Side-chain swaps in a nanobody against a DUF1318 protein

The target is a DUF1318 domain-containing protein from Betaproteobacteria: MKFKRYALLFACLALPVAAADSAKDSAKDAAKPAINLDIGAPTVIVVKHSLTQRTSRLVRFYEAGEIGLGHDGLIYLRDNSRMSLAKRQIAEKLIDAENPERRALIQALADSNHRRDAEPEIWELMRERWNKQWKSGWWLRDAQGKWSKKP

The starting nanobody, numbered sequentially along its chain, is: EVQLLESGGGLVQPGGSLRLSCAASGFTINDYIMSWVRQAPGKGPEWVSGIYEGSDSTYYADSVKGRFTISRDNSKNTLYLQMNSLRAEDTAVYYCARILGYDRSRGRLKYYRGQGTLVTVSS

Co-folded model of the target and the binder:
Amino acid sequence: MKFKRYALLFACLALPVAAADSAKDSAKDAAKPAINLDIGAPTVIVVKHSLTQRTSRLVRFYEAGEIGLGHDGLIYLRDNSRMSLAKRQIAEKLIDAENPERRALIQALADSNHRRDAEPEIWELMRERWNKQWKSGWWLRDAQGKWSKKP
Amino acid sequence: EVQLLESGGGLVQPGGSLRLSCAASGFTINDYIMSWVRQAPGKGPEWVSGIYEGSDSTYYADSVKGRFTISRDNSKNTLYLQMNSLRAEDTAVYYCARILGYDRSRGRLKYYRGQGTLVTVSS
Repeated sequence: MKFKRYALLFACLALPVAAADSAKDSAKDAAKPAINLDIGAPTVIVVKHSLTQRTSRLVRFYEAGEIGLGHDGLIYLRDNSRMSLAKRQIAEKLIDAENPERRALIQALADSNHRRDAEPEIWELMRERWNKQWKSGWWLRDAQGKWSKKP
Repeated sequence: EVQLLESGGGLVQPGGSLRLSCAASGFTINDYIMSWVRQAPGKGPEWVSGIYEGSDSTYYADSVKGRFTISRDNSKNTLYLQMNSLRAEDTAVYYCARILGYDRSRGRLKYYRGQGTLVTVSS
């Protein structure tokens, strides 16, 4: 359905098979909405809430140096030979729950901002936010897998 | 089995008020994010309000902020939506929803809902 011919705002509602001009129509729609990382969309709200609920359990592992923040914005187990098997299994379960939801947040933000094209940009913005929130003395993992304490 | 039974809908004049109820059974509502979703004729679902599990924290769609209030009575296992200053645009079937999570493959929330209660705002 096309509502406004002249606006072309919806002239090519994602009909990529529309033949030869689909690429040009995509470029013409380059006036993209600004990305709001704090958008109050229900999907974003639900994912953020789940991440927040897990934070109190994760913080103890961050403070102990047993889980750290990777360069990619995901969290990783840091080898700590003093960790009991039971504690390690809990840490692994928390990581396995956290990381997929961090990825889901990026998708939910992209969808809610009507910017599916922008998942890499949103990922970068969220990595920066998570790094900024990371506290001094907590552990960071670089792109080569090396660990260091955040200054 | 999980059941959600909405009630309290009806015909009301613009500016009026209604209070919707959702009686839940088969689970404890305080353990889940609970929401109200509405669907106007010919439109897709719109998330109206929600209340977080185990807390009094809430969220509202911009279209209803200041006019609608979500609340929960754990002793009755019942969710409420107080709707004030109603407008014609609020006309919809209102559903109580138990949120299960975010479905990445479909880009939307997973939820259970009841059969709904009709609210008609008309002169």

All structures and binding outcomes here are computed predictions, and none has been measured.

The first mutant swaps Ile99 to Leu in the binder's CDR3, where isoleucine rests against target Val46. The modelled interface deteriorates sharply. No reliable pose emerges, but since the two side chains are equal in size, isoleucine's branching probably matters.

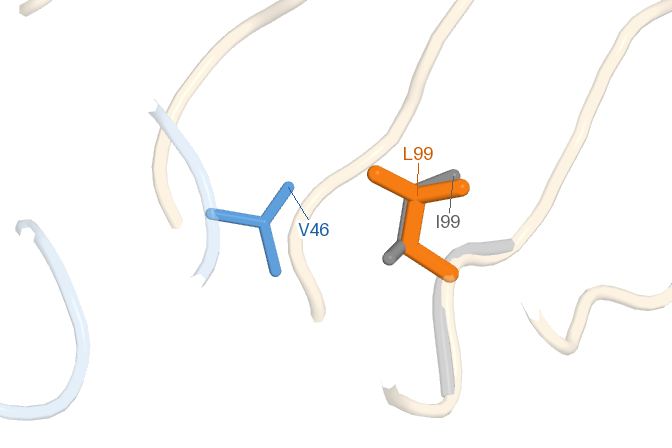
Ile99 to Leu is overlaid on the earlier pose beside target Val46, with the old side chain gray, the new one orange and the target blue. The close-ups each come from a single predicted structure, whose polar contacts are dashed; the text follows the consensus of the predictions, so the two can differ.

Gly107 to Lys adds a side chain where CDR3 only grazes target Thr43 and Asp111. The prediction is essentially unchanged, and the starting design remains the incumbent. Lysine reaches target Gln107, apparently too small a gain to matter.

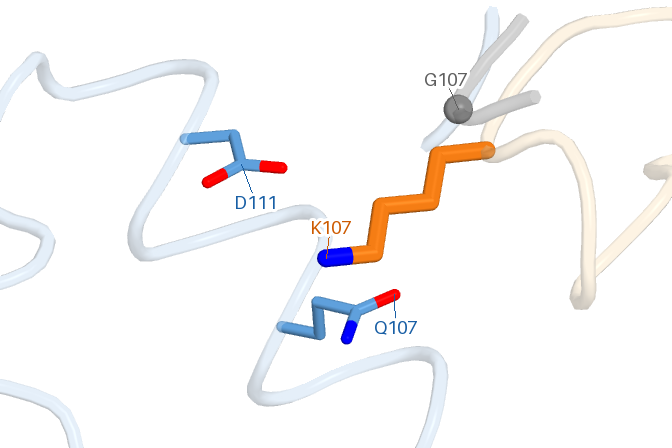
Gly107 to Lys is shown with target Gln107 and Asp111.

Arg104 to His replaces a CDR3 residue that lies against target Ala104 and Gln107, forming side-chain and backbone hydrogen bonds to the latter. This swap is expected to hurt. The mutant cannot be placed with confidence; a short, rigid ring may fit poorly here.

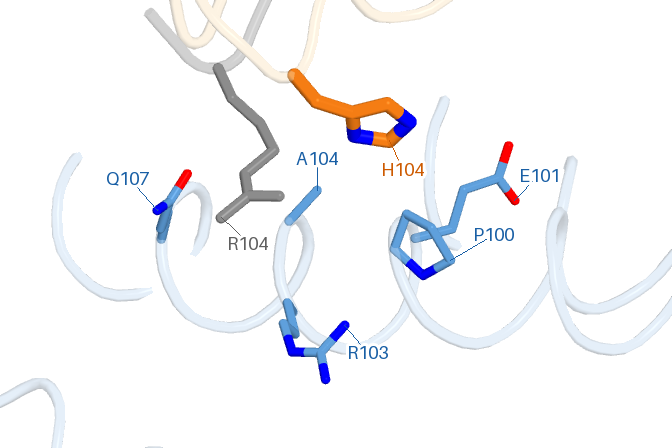
Binder Arg104 to His appears near target Arg103, Ala104 and Gln107.

The next mutant pairs Arg104 to Ser with Leu109 to Phe. Arginine meets target Ala104 and Gln107, while the CDR3 leucine covers target Pro42, Thr43 and Val46. Together the swaps are expected to hurt badly. Phenylalanine might crowd that patch, but there is no dependable pose, and neither swap can be blamed alone.

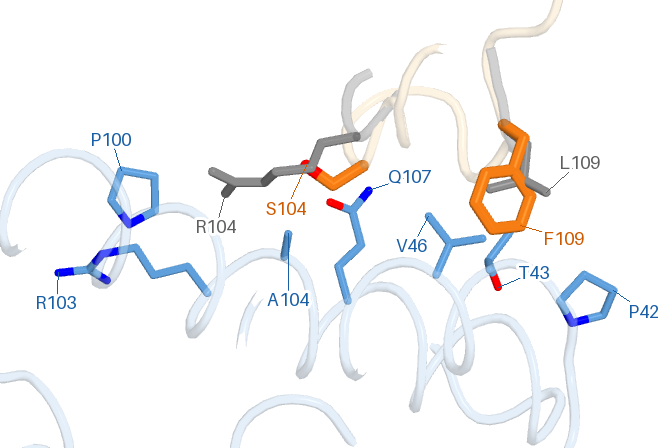
Arg104 to Ser and Leu109 to Phe are overlaid on the earlier pose near target Pro42, Thr43, Val46, Ala104 and Gln107.

Gly107 to Tyr puts an aromatic ring where glycine skims target Thr43 and Asp111. The modelled interface improves, and this mutant becomes the incumbent. In a shifted pose, tyrosine lies against target Gln107, Asp111 and Arg116. Its broad ring probably covers this polar patch better than lysine's thin chain.

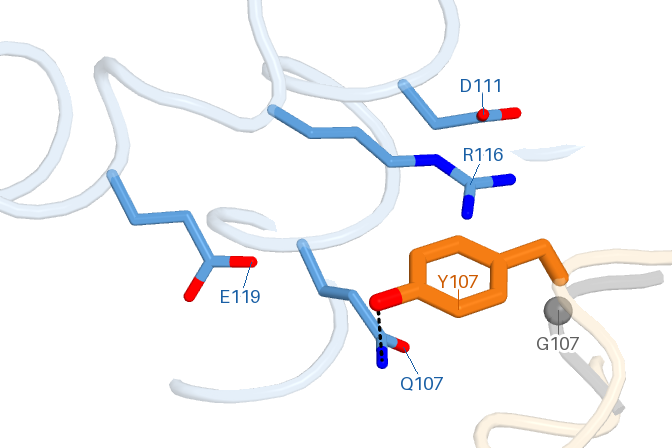
Gly107 to Tyr is drawn with target Gln107, Asp111, Arg116 and Glu119.

On that background, Glu53 to Tyr replaces a CDR2 residue that leans on target His49 and hydrogen bonds to both His49 and Gln53. The swap is expected to hurt greatly. The pose shifts, and tyrosine touches both residues without either bond, suggesting that packing alone does not repay their loss in this setting.

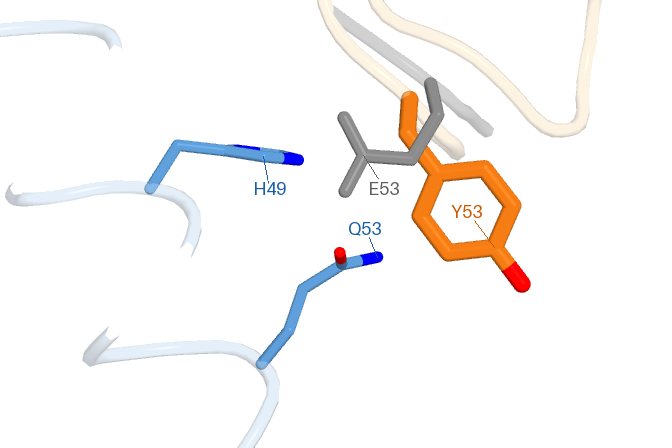
Glu53 to Tyr is shown beside target His49 and Gln53.

Tyr107 to Phe removes the hydroxyl from the ring lying against target Gln107, Asp111 and Arg116. The modelled interface deteriorates. Phenylalanine keeps the same neighbours in a shifted pose, so the contacts do not explain the loss, though a hydroxyl plausibly suits such polar surroundings.

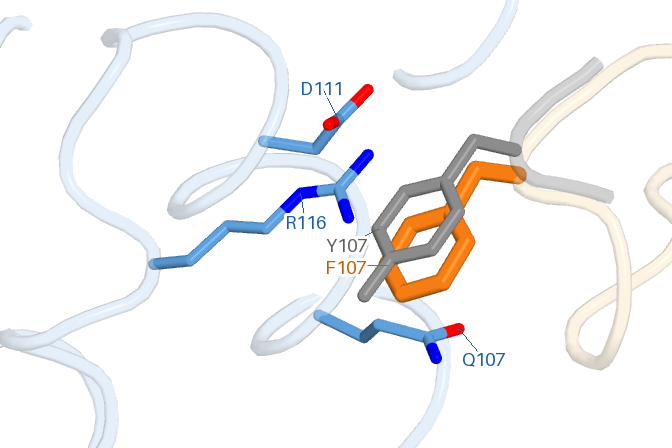
Tyr107 to Phe appears with target Gln107, Asp111 and Arg116.

Tyr52 to Thr and Arg104 to Ser come together. The CDR2 tyrosine touches target Ile45 and His49, and the arginine touches target Ala104 and Gln107. The pair is expected to help, and both swaps join Tyr107 in the incumbent. Threonine retains the His49 contact, while serine keeps only the backbone hydrogen bond to Gln107. Smaller side chains may let the binder settle into its shifted pose, although their separate contributions are unknown.

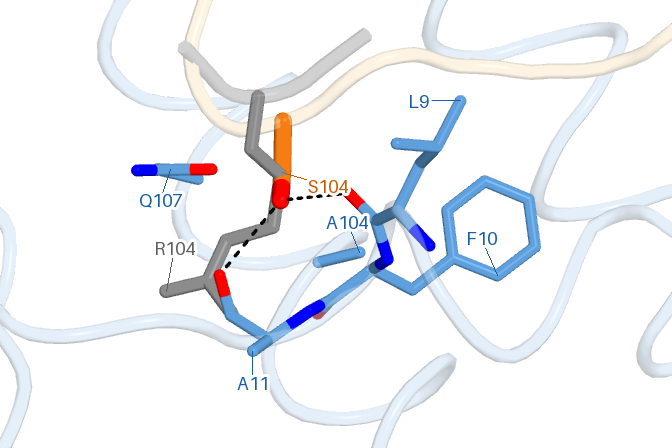
Binder Arg104 to Ser is shown with target Leu9, Phe10, Ala11, Ala104 and Gln107.

Glu53 to Tyr is now made in this incumbent, where glutamate still hydrogen bonds to target His49 and Gln53. The modelled interface improves, and Tyr53 is carried forward. The pose adjusts, and the tyrosine both contacts those residues and forms a backbone hydrogen bond to His49, absent in the earlier attempt. The swaps at binder positions 52 and 104 separate the two cases; perhaps the smaller neighbour at 52 makes room.

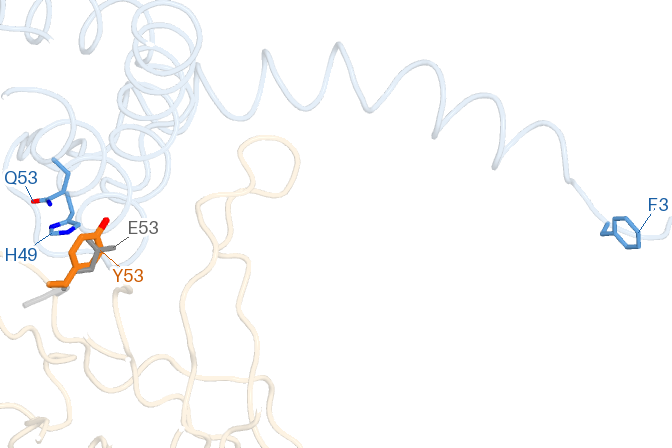
Glu53 to Tyr is drawn with target Phe3, His49 and Gln53.

Tyr102 to His is combined with Arg108 to Lys in CDR3. The tyrosine spans target Thr43, Val47, Ala104 and Ala108 and hydrogen bonds to Gln107, whereas the arginine merely brushes Thr43. The modelled interface deteriorates severely. The binder adopts a different pose, in which histidine keeps only Val47 and lysine has no consistent partner. Losing the tyrosine's broad contact is the likelier cause, though the pairing leaves this open.

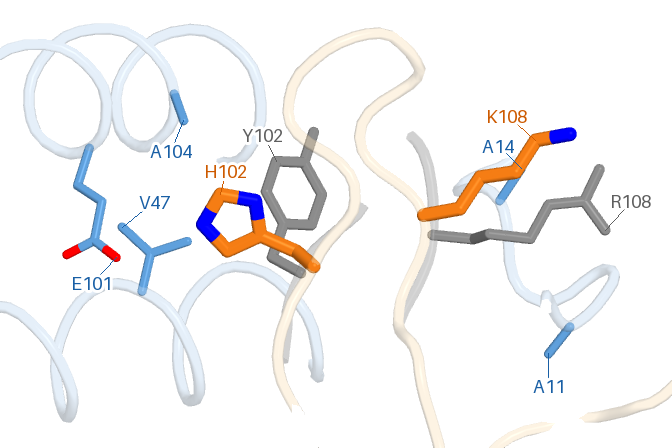
Tyr102 to His and Arg108 to Lys appear with target Ala11, Ala14, Val47, Glu101 and Ala104.

Ser55 to Asp puts a charge on a CDR2 position that hardly reaches target His49. It is expected to make little difference, so the incumbent stays. Aspartate remains just as peripheral, and the shifted pose brings binder Tyr112 against target Tyr6 without evident benefit.

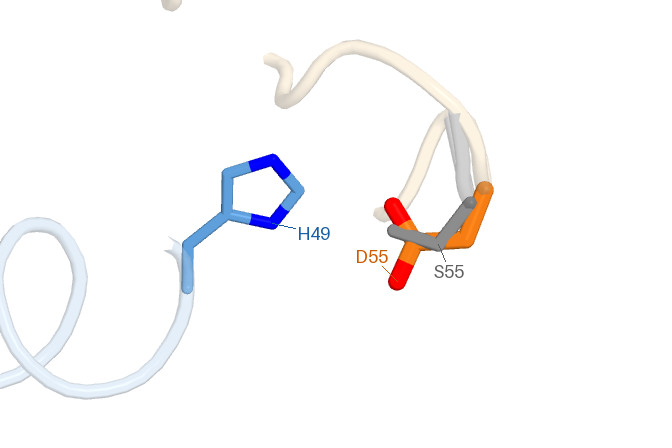
Ser55 to Asp is shown near target His49.

Ser104 to Pro alters the residue that makes a backbone hydrogen bond to target Gln107. The modelled interface holds about level, and serine is retained. With some movement of the binder, proline preserves the bond and adds contact with target Ala104. The backbone may therefore matter more here than extra packing.

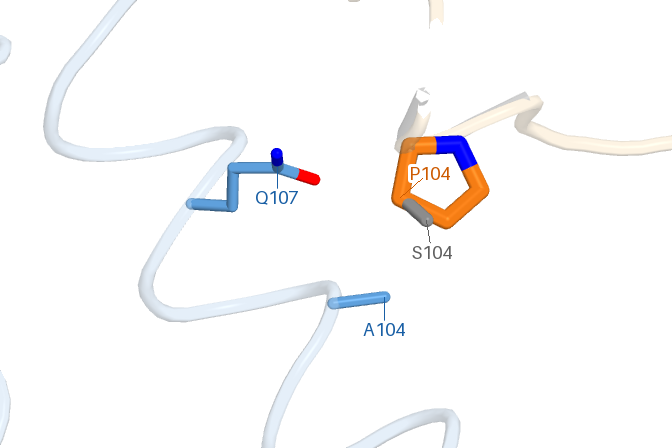
Binder Ser104 to Pro is drawn beside target Ala104 and Gln107.

Thr52 to Ser takes a methyl group from the residue resting on target His49. This is expected to hurt. The pose shifts and serine scarcely meets the histidine, which suggests that the methyl helps maintain that contact.

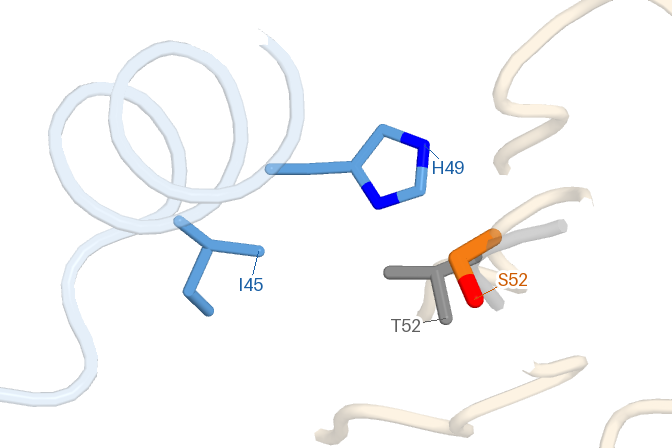
Thr52 to Ser appears with target Ile45 and His49.

Thr52 to Ala with Ile99 to Leu changes residues touching target His49 and Val46, respectively. The modelled interface deteriorates. Alanine still meets His49, but the binder sits differently and leucine contacts target Glu101 instead of Val46. That fits the earlier result for leucine alone, although alanine may contribute.

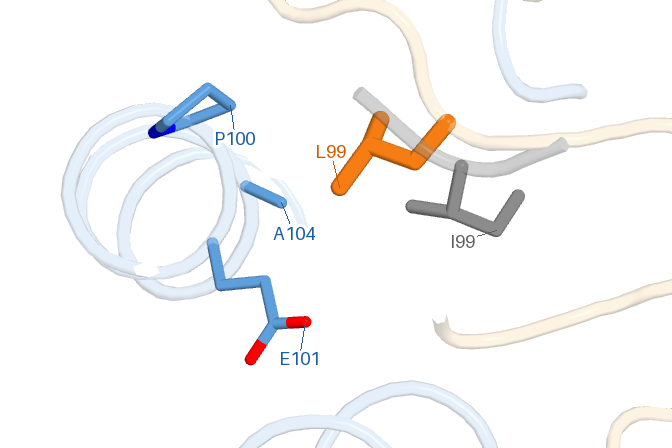
Ile99 to Leu is shown with target Pro100, Glu101 and Ala104.

Tyr53 to Glu and Tyr107 to Gly restore two starting residues. The first ring contacts target His49 and Gln53, and the second target Gln107, Asp111 and Arg116. The combination is expected to hurt substantially. In a shifted pose, glutamate regains its hydrogen bonds, but glycine only skims target Thr43, and binder Tyr102 loses its bond to Gln107. Together the rings appear to supply contact area and help position other residues.

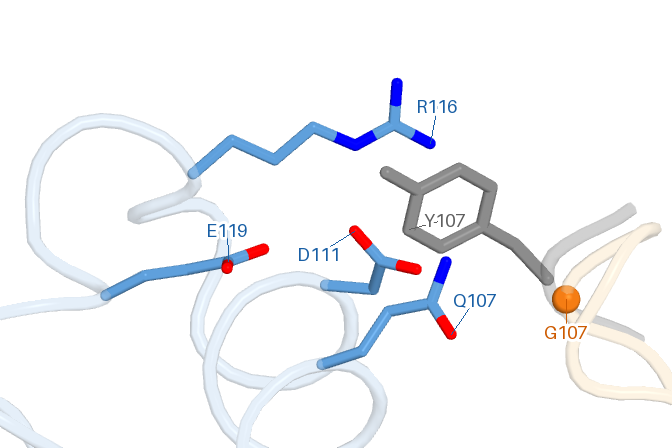
Tyr107 to Gly is drawn with target Gln107, Asp111, Arg116 and Glu119.

Tyr102 to Val shortens the side chain that bridges target Thr43, Val47, Ala104 and Ala108 and bonds to Gln107. The modelled interface deteriorates. Valine reaches only target Thr43, Val46 and Val47. As the pose shifts, binder Trp47 gains target Ile45 and binder Arg106 gains target Ala104, but binder Ser104 and Tyr107 both lose their hold on Gln107. Valine seems too short to bridge the two helical stretches.

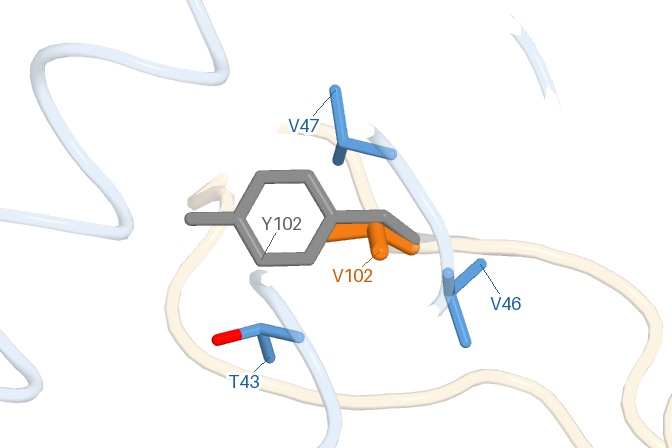
Tyr102 to Val appears beside target Thr43, Val46 and Val47.

The best design carries Tyr52 to Thr, Glu53 to Tyr, Arg104 to Ser and Gly107 to Tyr. Its modelled interface improves greatly on the starting one and is predicted with confidence. Its sequence is: EVQLLESGGGLVQPGGSLRLSCAASGFTINDYIMSWVRQAPGKGPEWVSGITYGSDSTYYADSVKGRFTISRDNSKNTLYLQMNSLRAEDTAVYYCARILGYDSSRYRLKYYRGQGTLVTVSS

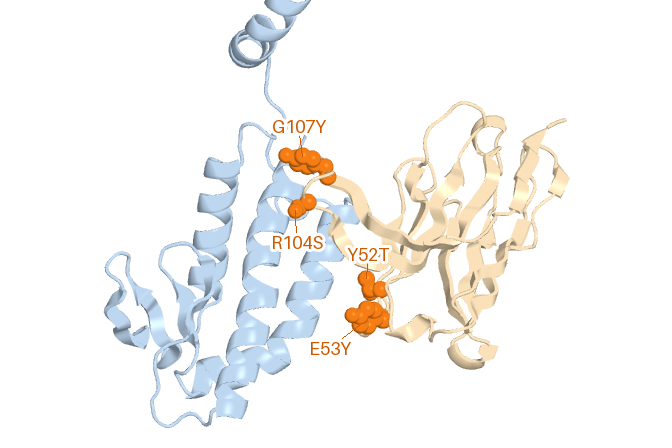
The final complex shows the target in pale blue and the binder in pale orange, with the swapped side chains as orange spheres.

The predictions favor a binder that spans two helical stretches of the target, Pro42 to Gln53 and Ala104 to Asp111. In CDR3, they favor tyrosine at 102 to bridge them, beta-branched isoleucine at 99 against target Val46, and a hydroxyl-bearing ring at 107 over target Gln107, Asp111 and Arg116. Serine or proline serves at binder position 104, keeping the backbone hydrogen bond. Binder Ile33, Trp47, Tyr59 and Leu109 add packing along the first stretch, though none is tested alone.

In CDR2, they favor threonine at 52 and tyrosine at 53 around target His49, with that tyrosine expected to help only once Thr52 and Ser104 are present. Swaps to avoid are leucine at 99, valine at 102, histidine at 104, phenylalanine at 107 and serine at 52. Histidine at 102, phenylalanine at 109 and alanine at 52 are also suspect, but each appears only alongside another swap.